# Recognition of a ribonuclease P protein by a helical minibinder

Target, the ribonuclease P protein component from Chloroflexota: MQRERRLRKSSDFAAARRHGRSWADPLLVLIARRNGADASRFGFAVGRRVGNAVVRNQIKRRLRALTRPVDIADGWDLLFIARQGAANSSFSELARAVSRLLKRSRVASL

Starting binder, 87 residues long: SEIEEFEAYLESLGEEERKKALFEYVESLLEFILKNGSSEKQNDQLHVFYGMLSDEEKDKLVKEVKKKMPEDEDYLEYIIKMLKEDQ

Co-folded model of the target and the binder:
């Protein structure tokens, strides 16, 4: 059996690298990827399995409030995806999850 | 590299064992990423080996992972969307 060994270059993975790295917490997942622009941006995904519309909107509002004061290096998109556990979390539990993820990713100052 | 090592292992197998080993590897990698997050190396591995699956196997993979880890469906959908956009 013959198989040509393929040289892997960084350009071969450019699309995969644009997916970004991610970090998981019991309540949230954080994805950090380059956006090709000057400004960094936050995104929030809260799916139907997390809860009804009232619950999902509450989680989104809380995440926006928790991330608004955070200073981030230029050129990053940060996406928080709520896991099912976020539905029953308190504001302080969600705040600690955001803090843990931002620290692990090192996309926020310090 | 780990990618080249696994590719060599797959080539050492017969066709049916290769399909099974590839599917199980991608499924395990995806489940690990859903639970723990992903590094750049894991993103590269997923890109390569998910891409080696047939469309039928890709559909089966998504169904199986959704069944095993329904609480991570939103993150899974994000990953699959990104993998499909690589085409």
């Amino acid at each position: 059996m013959q198989r040509e060994r393929r040289l892997r270059k960084s350009s071969d993975f450019a699309a995969a690298r644009r997916h970004g790295r991610s970090w998981a917490d019991p309540l949230l997942v954080l994805i950090a990827r380059r956006n090709g622009a000057d400004a960094s941006r936050f995104g929030f995904a809260v799916g139907r399995r997390v809860g009804n519309a009232v619950v999902r909107n509450q989680i989104k509002r809380r995440l926006r409030a928790l991330t608004r004061p955070v200073d981030i290096a230029d050129g990053w998109d940060l996406l928080f995806i709520a896991r099912q556990g976020a539905a029953n979390s308190s504001f302080s539990e969600l705040a600690r999850a955001v803090s843990r993820l931002l620290k692990r990713s090192r996309v926020a100052s310090l | 590299s780990e990618i080249e090592e696994f590719e060599a292992y797959l080539e050492s197998l017969g066709e049916e064992e290769r399909k099974k080993a590839l599917f199980e590897y991608v499924e395990s990698l995806l489940e690990f990423i859903l639970k723990n997050g992903s590094s750049e190396k894991q993103n590269d591995q997923l890109h390569v080996f998910y891409g080696m699956l047939s469309d039928e196997e890709k559909d089966k993979l998504v169904k199986e992972v959704k069944k095993k880890m329904p609480e991570d469906e939103d993150y899974l959908e994000y990953i699959i969307k990104m993998l499909k956009e690589d085409q």

The site combines a target helix bearing Phe13 and Arg17, a sheet exposing Ser22 and the nonpolar Val29, Ile31, Leu79 and Ile81, and a basic flank around Arg49 and Arg83. The binder meets it mainly with helices 3 and 5 and nearby loops. All structures and binding changes here are computed, not measured. Each step mutates the best design so far, and only improvements are carried forward.

## The edges of the interface

H47Y/E71Q is predicted to leave binding essentially unchanged. On binder helix 3, His47 rests against target Ala16, and the larger tyrosine also reaches Asp12 and Ala15. Binder loop residue 71 meanwhile loses most of its contact with target Gln84, so a gain and a loss may cancel.

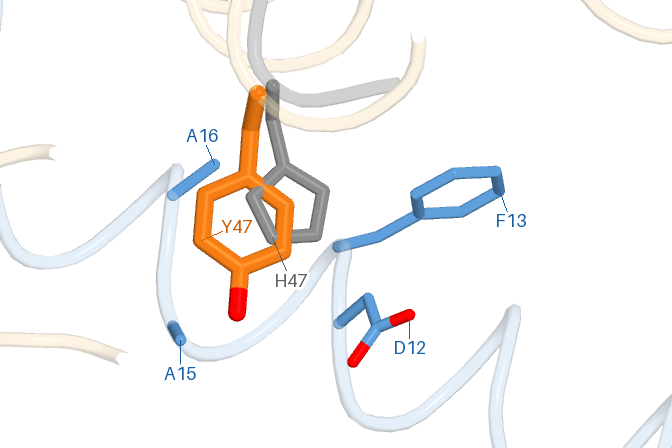
H47Y, with the old side chain gray, the new one orange, and target Asp12, Phe13, Ala15 and Ala16 blue. Each close-up shows one of several predicted models, with close polar atoms joined by dashes; some don't hold up in repeat predictions, and the text doesn't count them.

R18Q/H47Y also makes no clear difference to predicted binding. Binder position 18, on helix 2, has no lasting target contact as either residue. Tyrosine again covers target Ala15 and Ala16, apparently to little benefit.

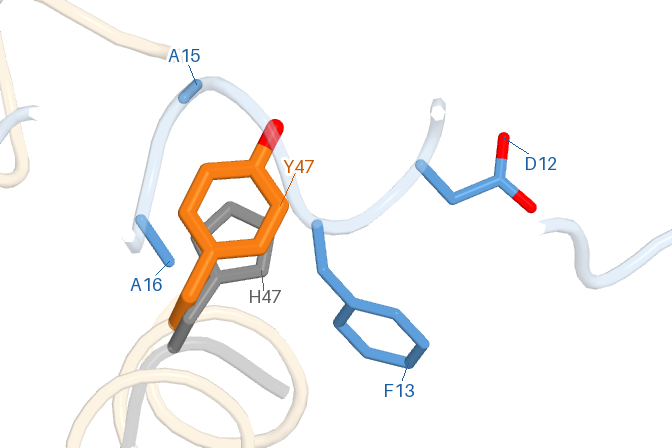
H47Y beside target Asp12, Phe13, Ala15 and Ala16.

S38N/E40D is predicted to impair binding. Binder Ser38, in a loop, hydrogen-bonds to target Ser22 through both backbone and side chain, while Glu40 on binder helix 3 lies against target Arg17 and Arg21. The variant cannot be placed reliably; enlarging the serine or shortening the glutamate may spoil this close fit.

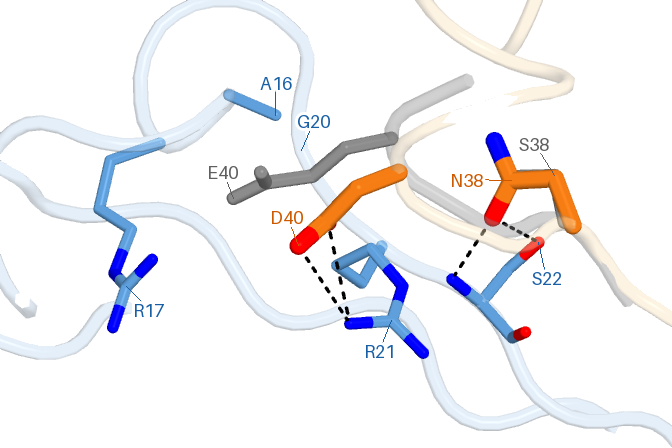
S38N/E40D near target Arg17, Arg21 and Ser22.

E71Q alone impairs modelled binding. Binder Glu71 leans on target Gln84, and the variant's placement is uncertain. Losing a negative charge near a basic surface could matter, but the contacts do not explain why the same mutation is tolerated alongside H47Y.

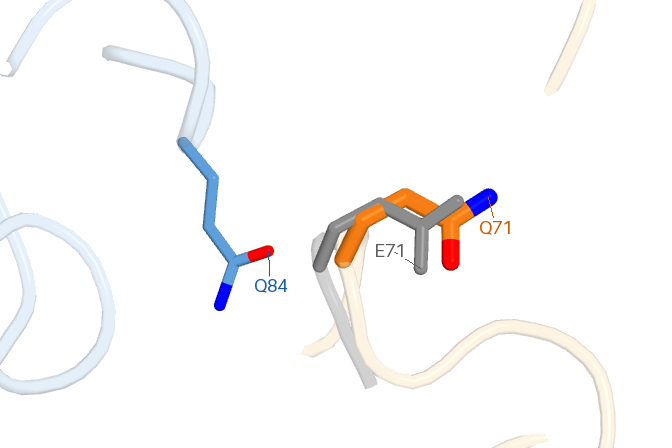
E71Q beside target Gln84.

With I3L/E73R, binding is predicted to suffer. Ile3 on binder helix 1 touches target Phe13, and Glu73 on helix 5 forms a salt bridge with target Arg49. No dependable complex emerges. Repulsion between arginines is a plausible cause, though the reshaped side chain at position 3 may contribute.

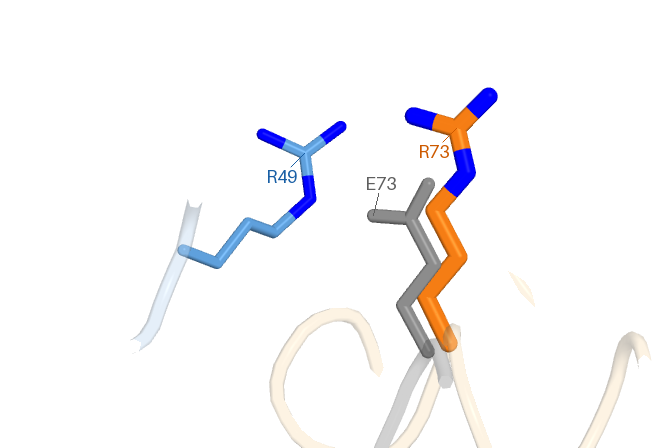
E73R beside target Arg49.

D72E/D74E has little effect on computed binding. Both acids grow by one methylene. Binder loop residue 72 keeps its salt bridge to target Arg83, while residue 74 on helix 5 trades a hydrogen bond to the backbone of target Gly47 for packing against Ala45, Gly47 and Ile81. That bond appears replaceable.

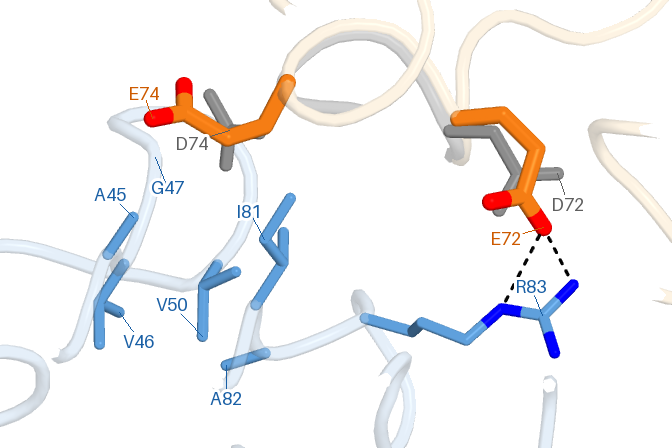
D72E/D74E near target Ala45, Gly47, Ile81 and Arg83.

## Binder helices 1 and 2 and the Ser38 loop

K35W/N36F is predicted to impair binding severely. At the end of binder helix 2, the original residues only graze target Trp23, Ala24, Arg83 and Arg104. The variant has no trustworthy placement. Two bulky aromatics may crowd this margin or disturb the helix end; the lost contacts alone seem too light to explain the result.

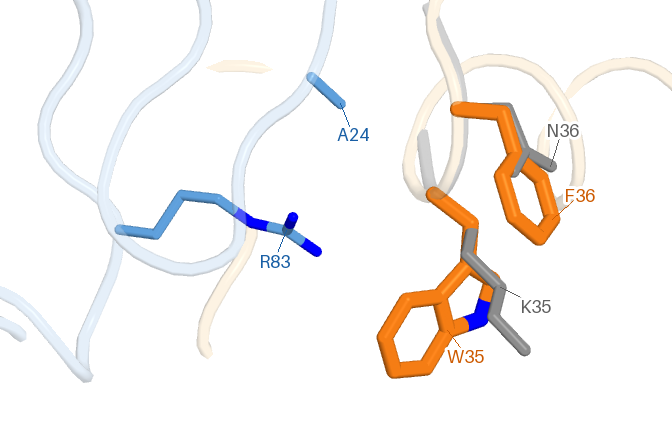
K35W/N36F laid onto the earlier pose, near target Ala24 and Arg83.

S38Q/E40Y sharply impairs predicted binding. The original hydrogen bonds to target Ser22 and contacts with Arg17 and Arg21 give way to an uncertain arrangement. Both steps at this pair suggest a demand for particular shapes, but neither separates the two positions.

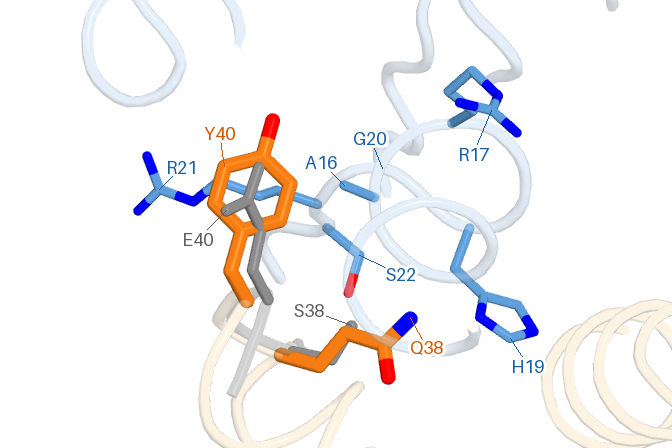
S38Q/E40Y among target Arg17, His19, Arg21 and Ser22.

For E7R/L34I, the prediction is impaired binding. Glu7 on binder helix 1 pairs with target Arg8, while Leu34 on helix 2 brushes target Arg83. The new contacts are unresolved. Charge reversal could create repulsion, and the β-branched isoleucine may suit a helix less well than leucine.

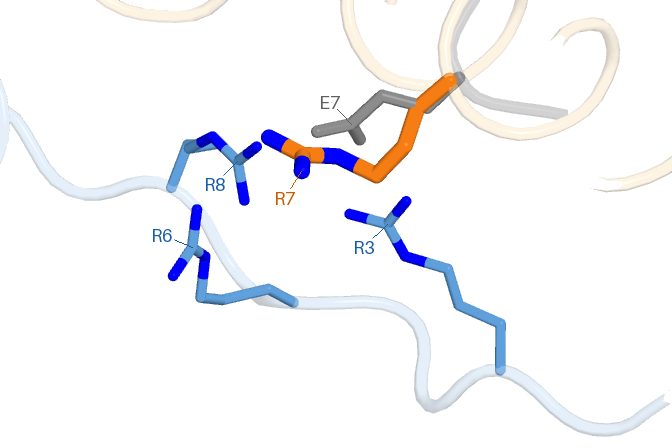
E7R laid onto the earlier pose, near target Arg3, Arg6 and Arg8.

## Around target Arg17

N43L/D44K is expected to impair binding. On binder helix 3, Asn43 hydrogen-bonds to the backbone of target Gly20, and Asp44 touches target Phe13 and pairs with Arg17. Leucine's side chain cannot make that hydrogen bond, and lysine would face a like charge. Either could explain why the variant finds no clear position.

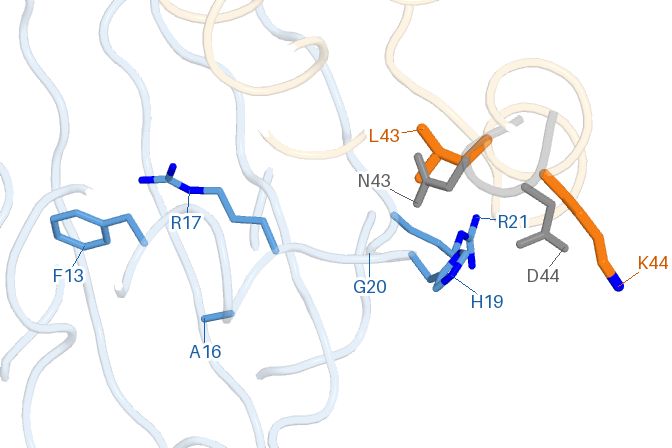
N43L/D44K near target Phe13, Arg17 and Gly20.

H47Y/I79T is predicted to improve binding and becomes the best design so far. On binder helix 5, Ile79 has no steady partner, whereas threonine lies against target Arg17 and hydrogen-bonds to it. The pose shifts, and binder residue 47 moves from target Ala16 to Arg17 and Arg18.

Binder Ser38 gains a hydrogen bond to target Arg17, Glu40 leaves target Arg21 for His19, and helix 1 gives up contacts with target Phe13 and Arg8. Earlier steps containing H47Y bring no gain, which points toward the threonine hydroxyl, but the two mutations may work only together.

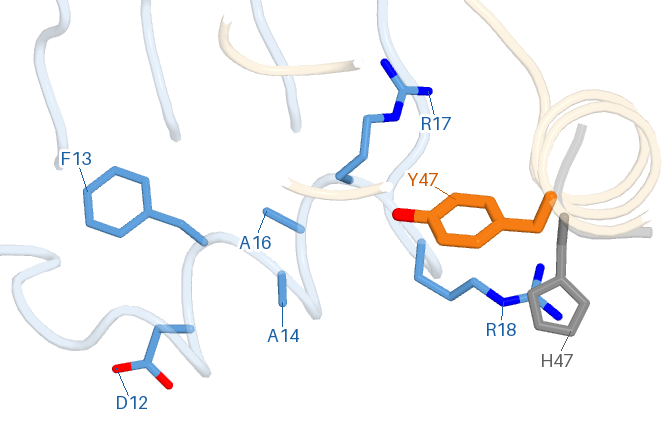
H47Y near target Ala16, Arg17 and Arg18.

## Binder helix 5 and its surroundings

E73Q/E77H leaves predicted binding about level. Both binder glutamates form salt bridges with target Arg49. Glutamine retains contact through a hydrogen bond, histidine disengages, and binder Glu40 loses its hydrogen bond to target His19. These salt bridges seem dispensable, but the mutations are not kept.

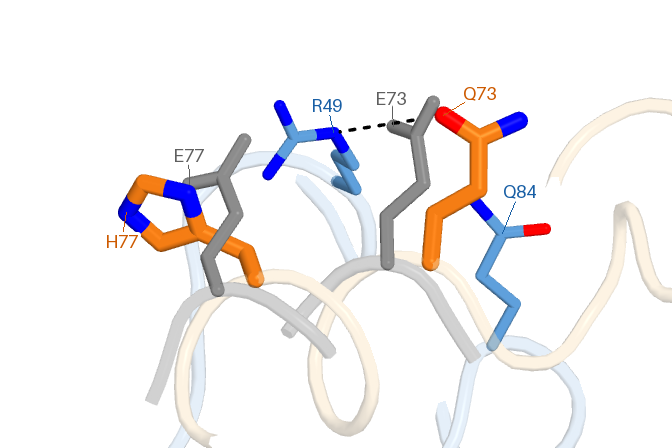
E73Q/E77H near target Arg49 and Gln84.

Y47Q/E85T impairs computed binding. Binder Tyr47 lies against target Arg17 and Arg18, whereas Glu85, near the end of helix 5, scarcely reaches target Ser10. The variant's geometry is doubtful. Aromatic rings offer arginine a broad packing surface, so losing one is a plausible cost, although E85T is not ruled out.

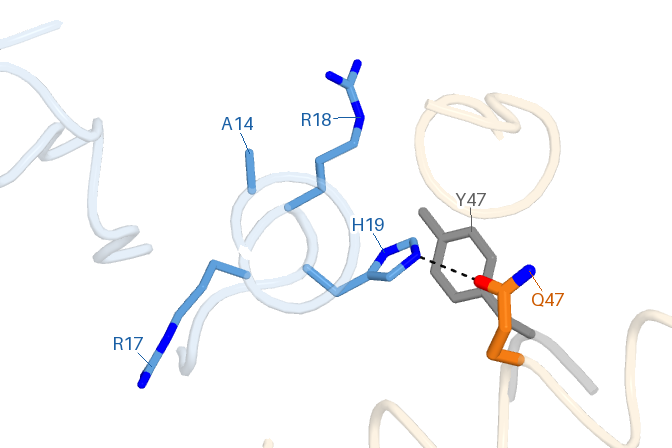
Y47Q near target Arg17, Arg18 and His19.

Y75W/T79Q is predicted to impair binding. Binder Tyr75 covers target Val29 and Ile81 while hydrogen-bonding to Arg17 and Ser22, and binder Thr79 also holds that arginine. No convincing complex results, perhaps because the larger replacements cannot reproduce this combination of packing and precisely placed hydroxyls.

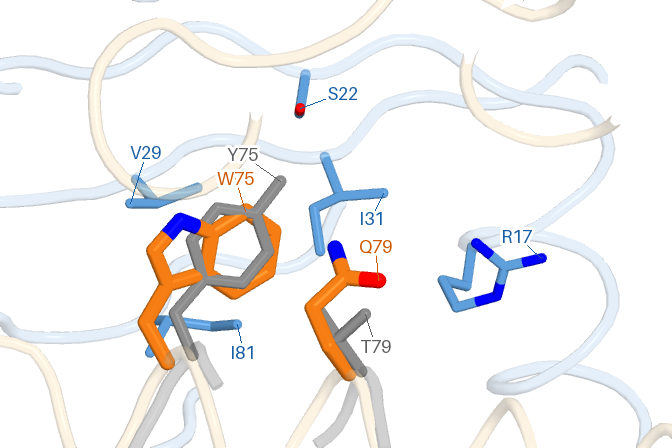
Y75W/T79Q near target Arg17, Ser22, Val29 and Ile81.

E4N/E73D improves predicted binding, and both mutations are carried forward. Position 4 on binder helix 1 has no steady contact before or after. The shorter acid at 73 switches its salt bridge from target Arg49 to Arg83, while binder Asp72 takes up Arg49. The backbone of binder Leu34 gains a hydrogen bond to target Arg83, although binder Glu40 and Asp44 lose contacts with target His19 and Arg18, respectively. Better charge pairing may be responsible, but neither mutation is tested alone.

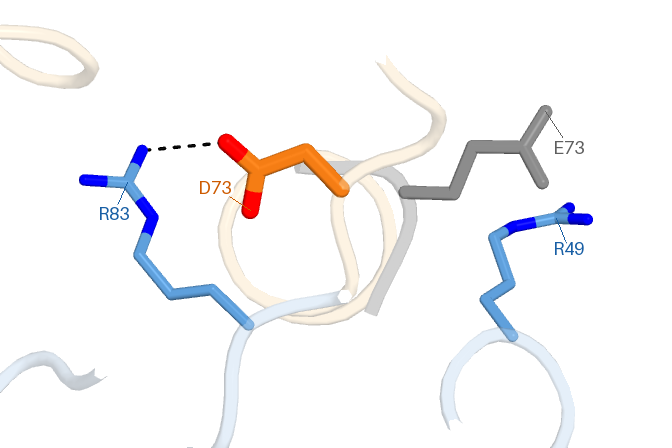
E73D with target Arg49 and Arg83.

With K35M/Y78Q, modelled binding is greatly impaired. Binder Lys35 only skims target Ala24, but Tyr78 nestles among target Phe13, Arg17, Ile31, Leu79 and Ile81, hydrogen-bonding to the backbone of the first two. The variant cannot be positioned with confidence. Glutamine probably leaves this space poorly filled, though the methionine may also matter.

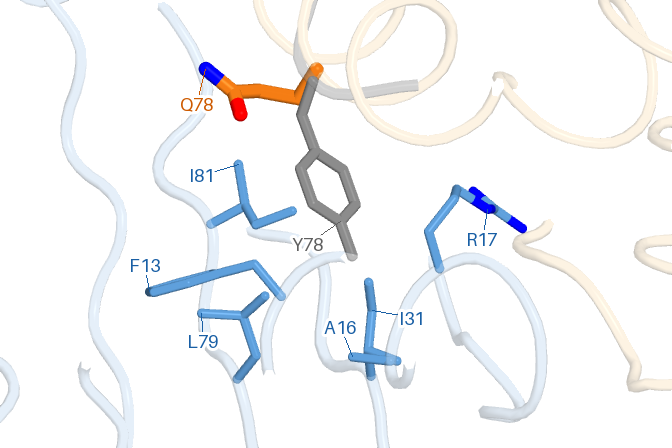
Y78Q laid onto the earlier pose, among target Phe13, Arg17, Ile31, Leu79 and Ile81.

D74A is predicted to improve binding and is kept. Binder Asp74 hydrogen-bonds to the backbone of target Gly47 and presses against Gly47 and Arg49; alanine only lightly meets target Val46, Gly47, Ile81 and Ala82. Target Arg49 gains packing and a hydrogen bond from binder Pro70, loses packing with binder Asp72, and no longer sits close to the like charge of binder Lys66. Binder Leu34 loses its bond to target Arg83. A small, helix-favoring residue may let its neighbors settle while avoiding the partial burial of an acid.

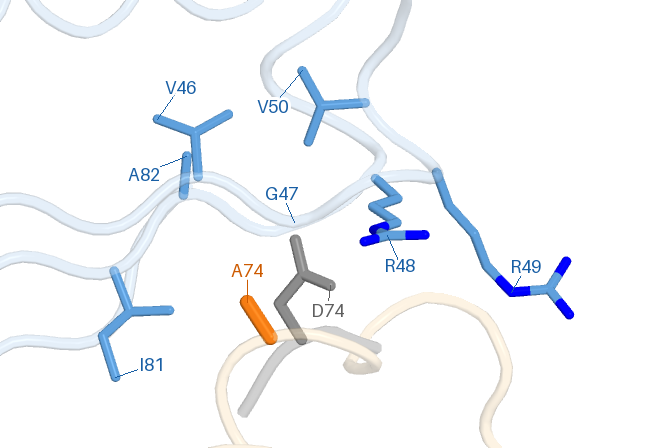
D74A near target Val46, Gly47, Arg49, Ile81 and Ala82.

## The interface as a whole

The best design overall carries E4N/H47Y/E73D/D74A/I79T and is predicted to bind far better than the start.

Its sequence: SEINEFEAYLESLGEEERKKALFEYVESLLEFILKNGSSEKQNDQLYVFYGMLSDEEKDKLVKEVKKKMPEDDAYLEYTIKMLKEDQ

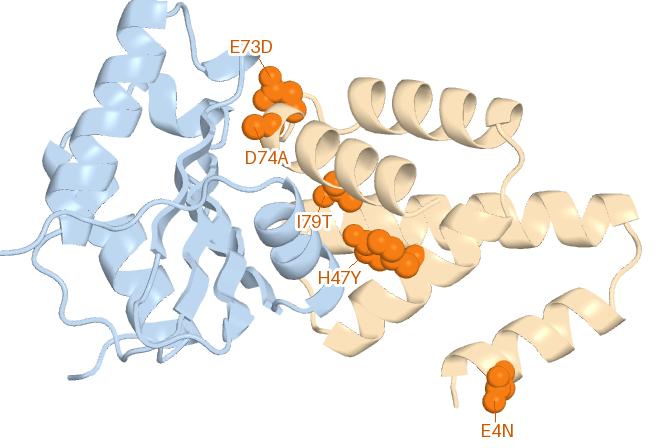
The final complex, with the target pale blue, the binder pale orange and mutated side chains as orange spheres.

The predictions favor a binder that covers the target's nonpolar sheet and surrounds its Arg17. Binder Tyr75 and Tyr78 supply rings for packing and hydroxyls for hydrogen bonds. A small hydroxyl-bearing residue at 79 and an aromatic at 47 work as a pair, supported by the amide of Asn43. Compact Ser38 fastens the binder loop to target Ser22, with binder Glu40 meeting target His19.

On the basic flank, the predictions favor acids at binder positions 71 to 73 and alanine at 74. In the final model, binder Glu71 meets target Gln84, Asp72 pairs with target Arg83, and Asp73 hydrogen-bonds to the backbone of target Arg48 and Arg49. The changes to avoid, inferred mostly from paired mutations, are positive charges at binder positions 7, 44 and 73, bulky aromatics at 35 and 36, larger residues at 38, and replacement of the interface tyrosines.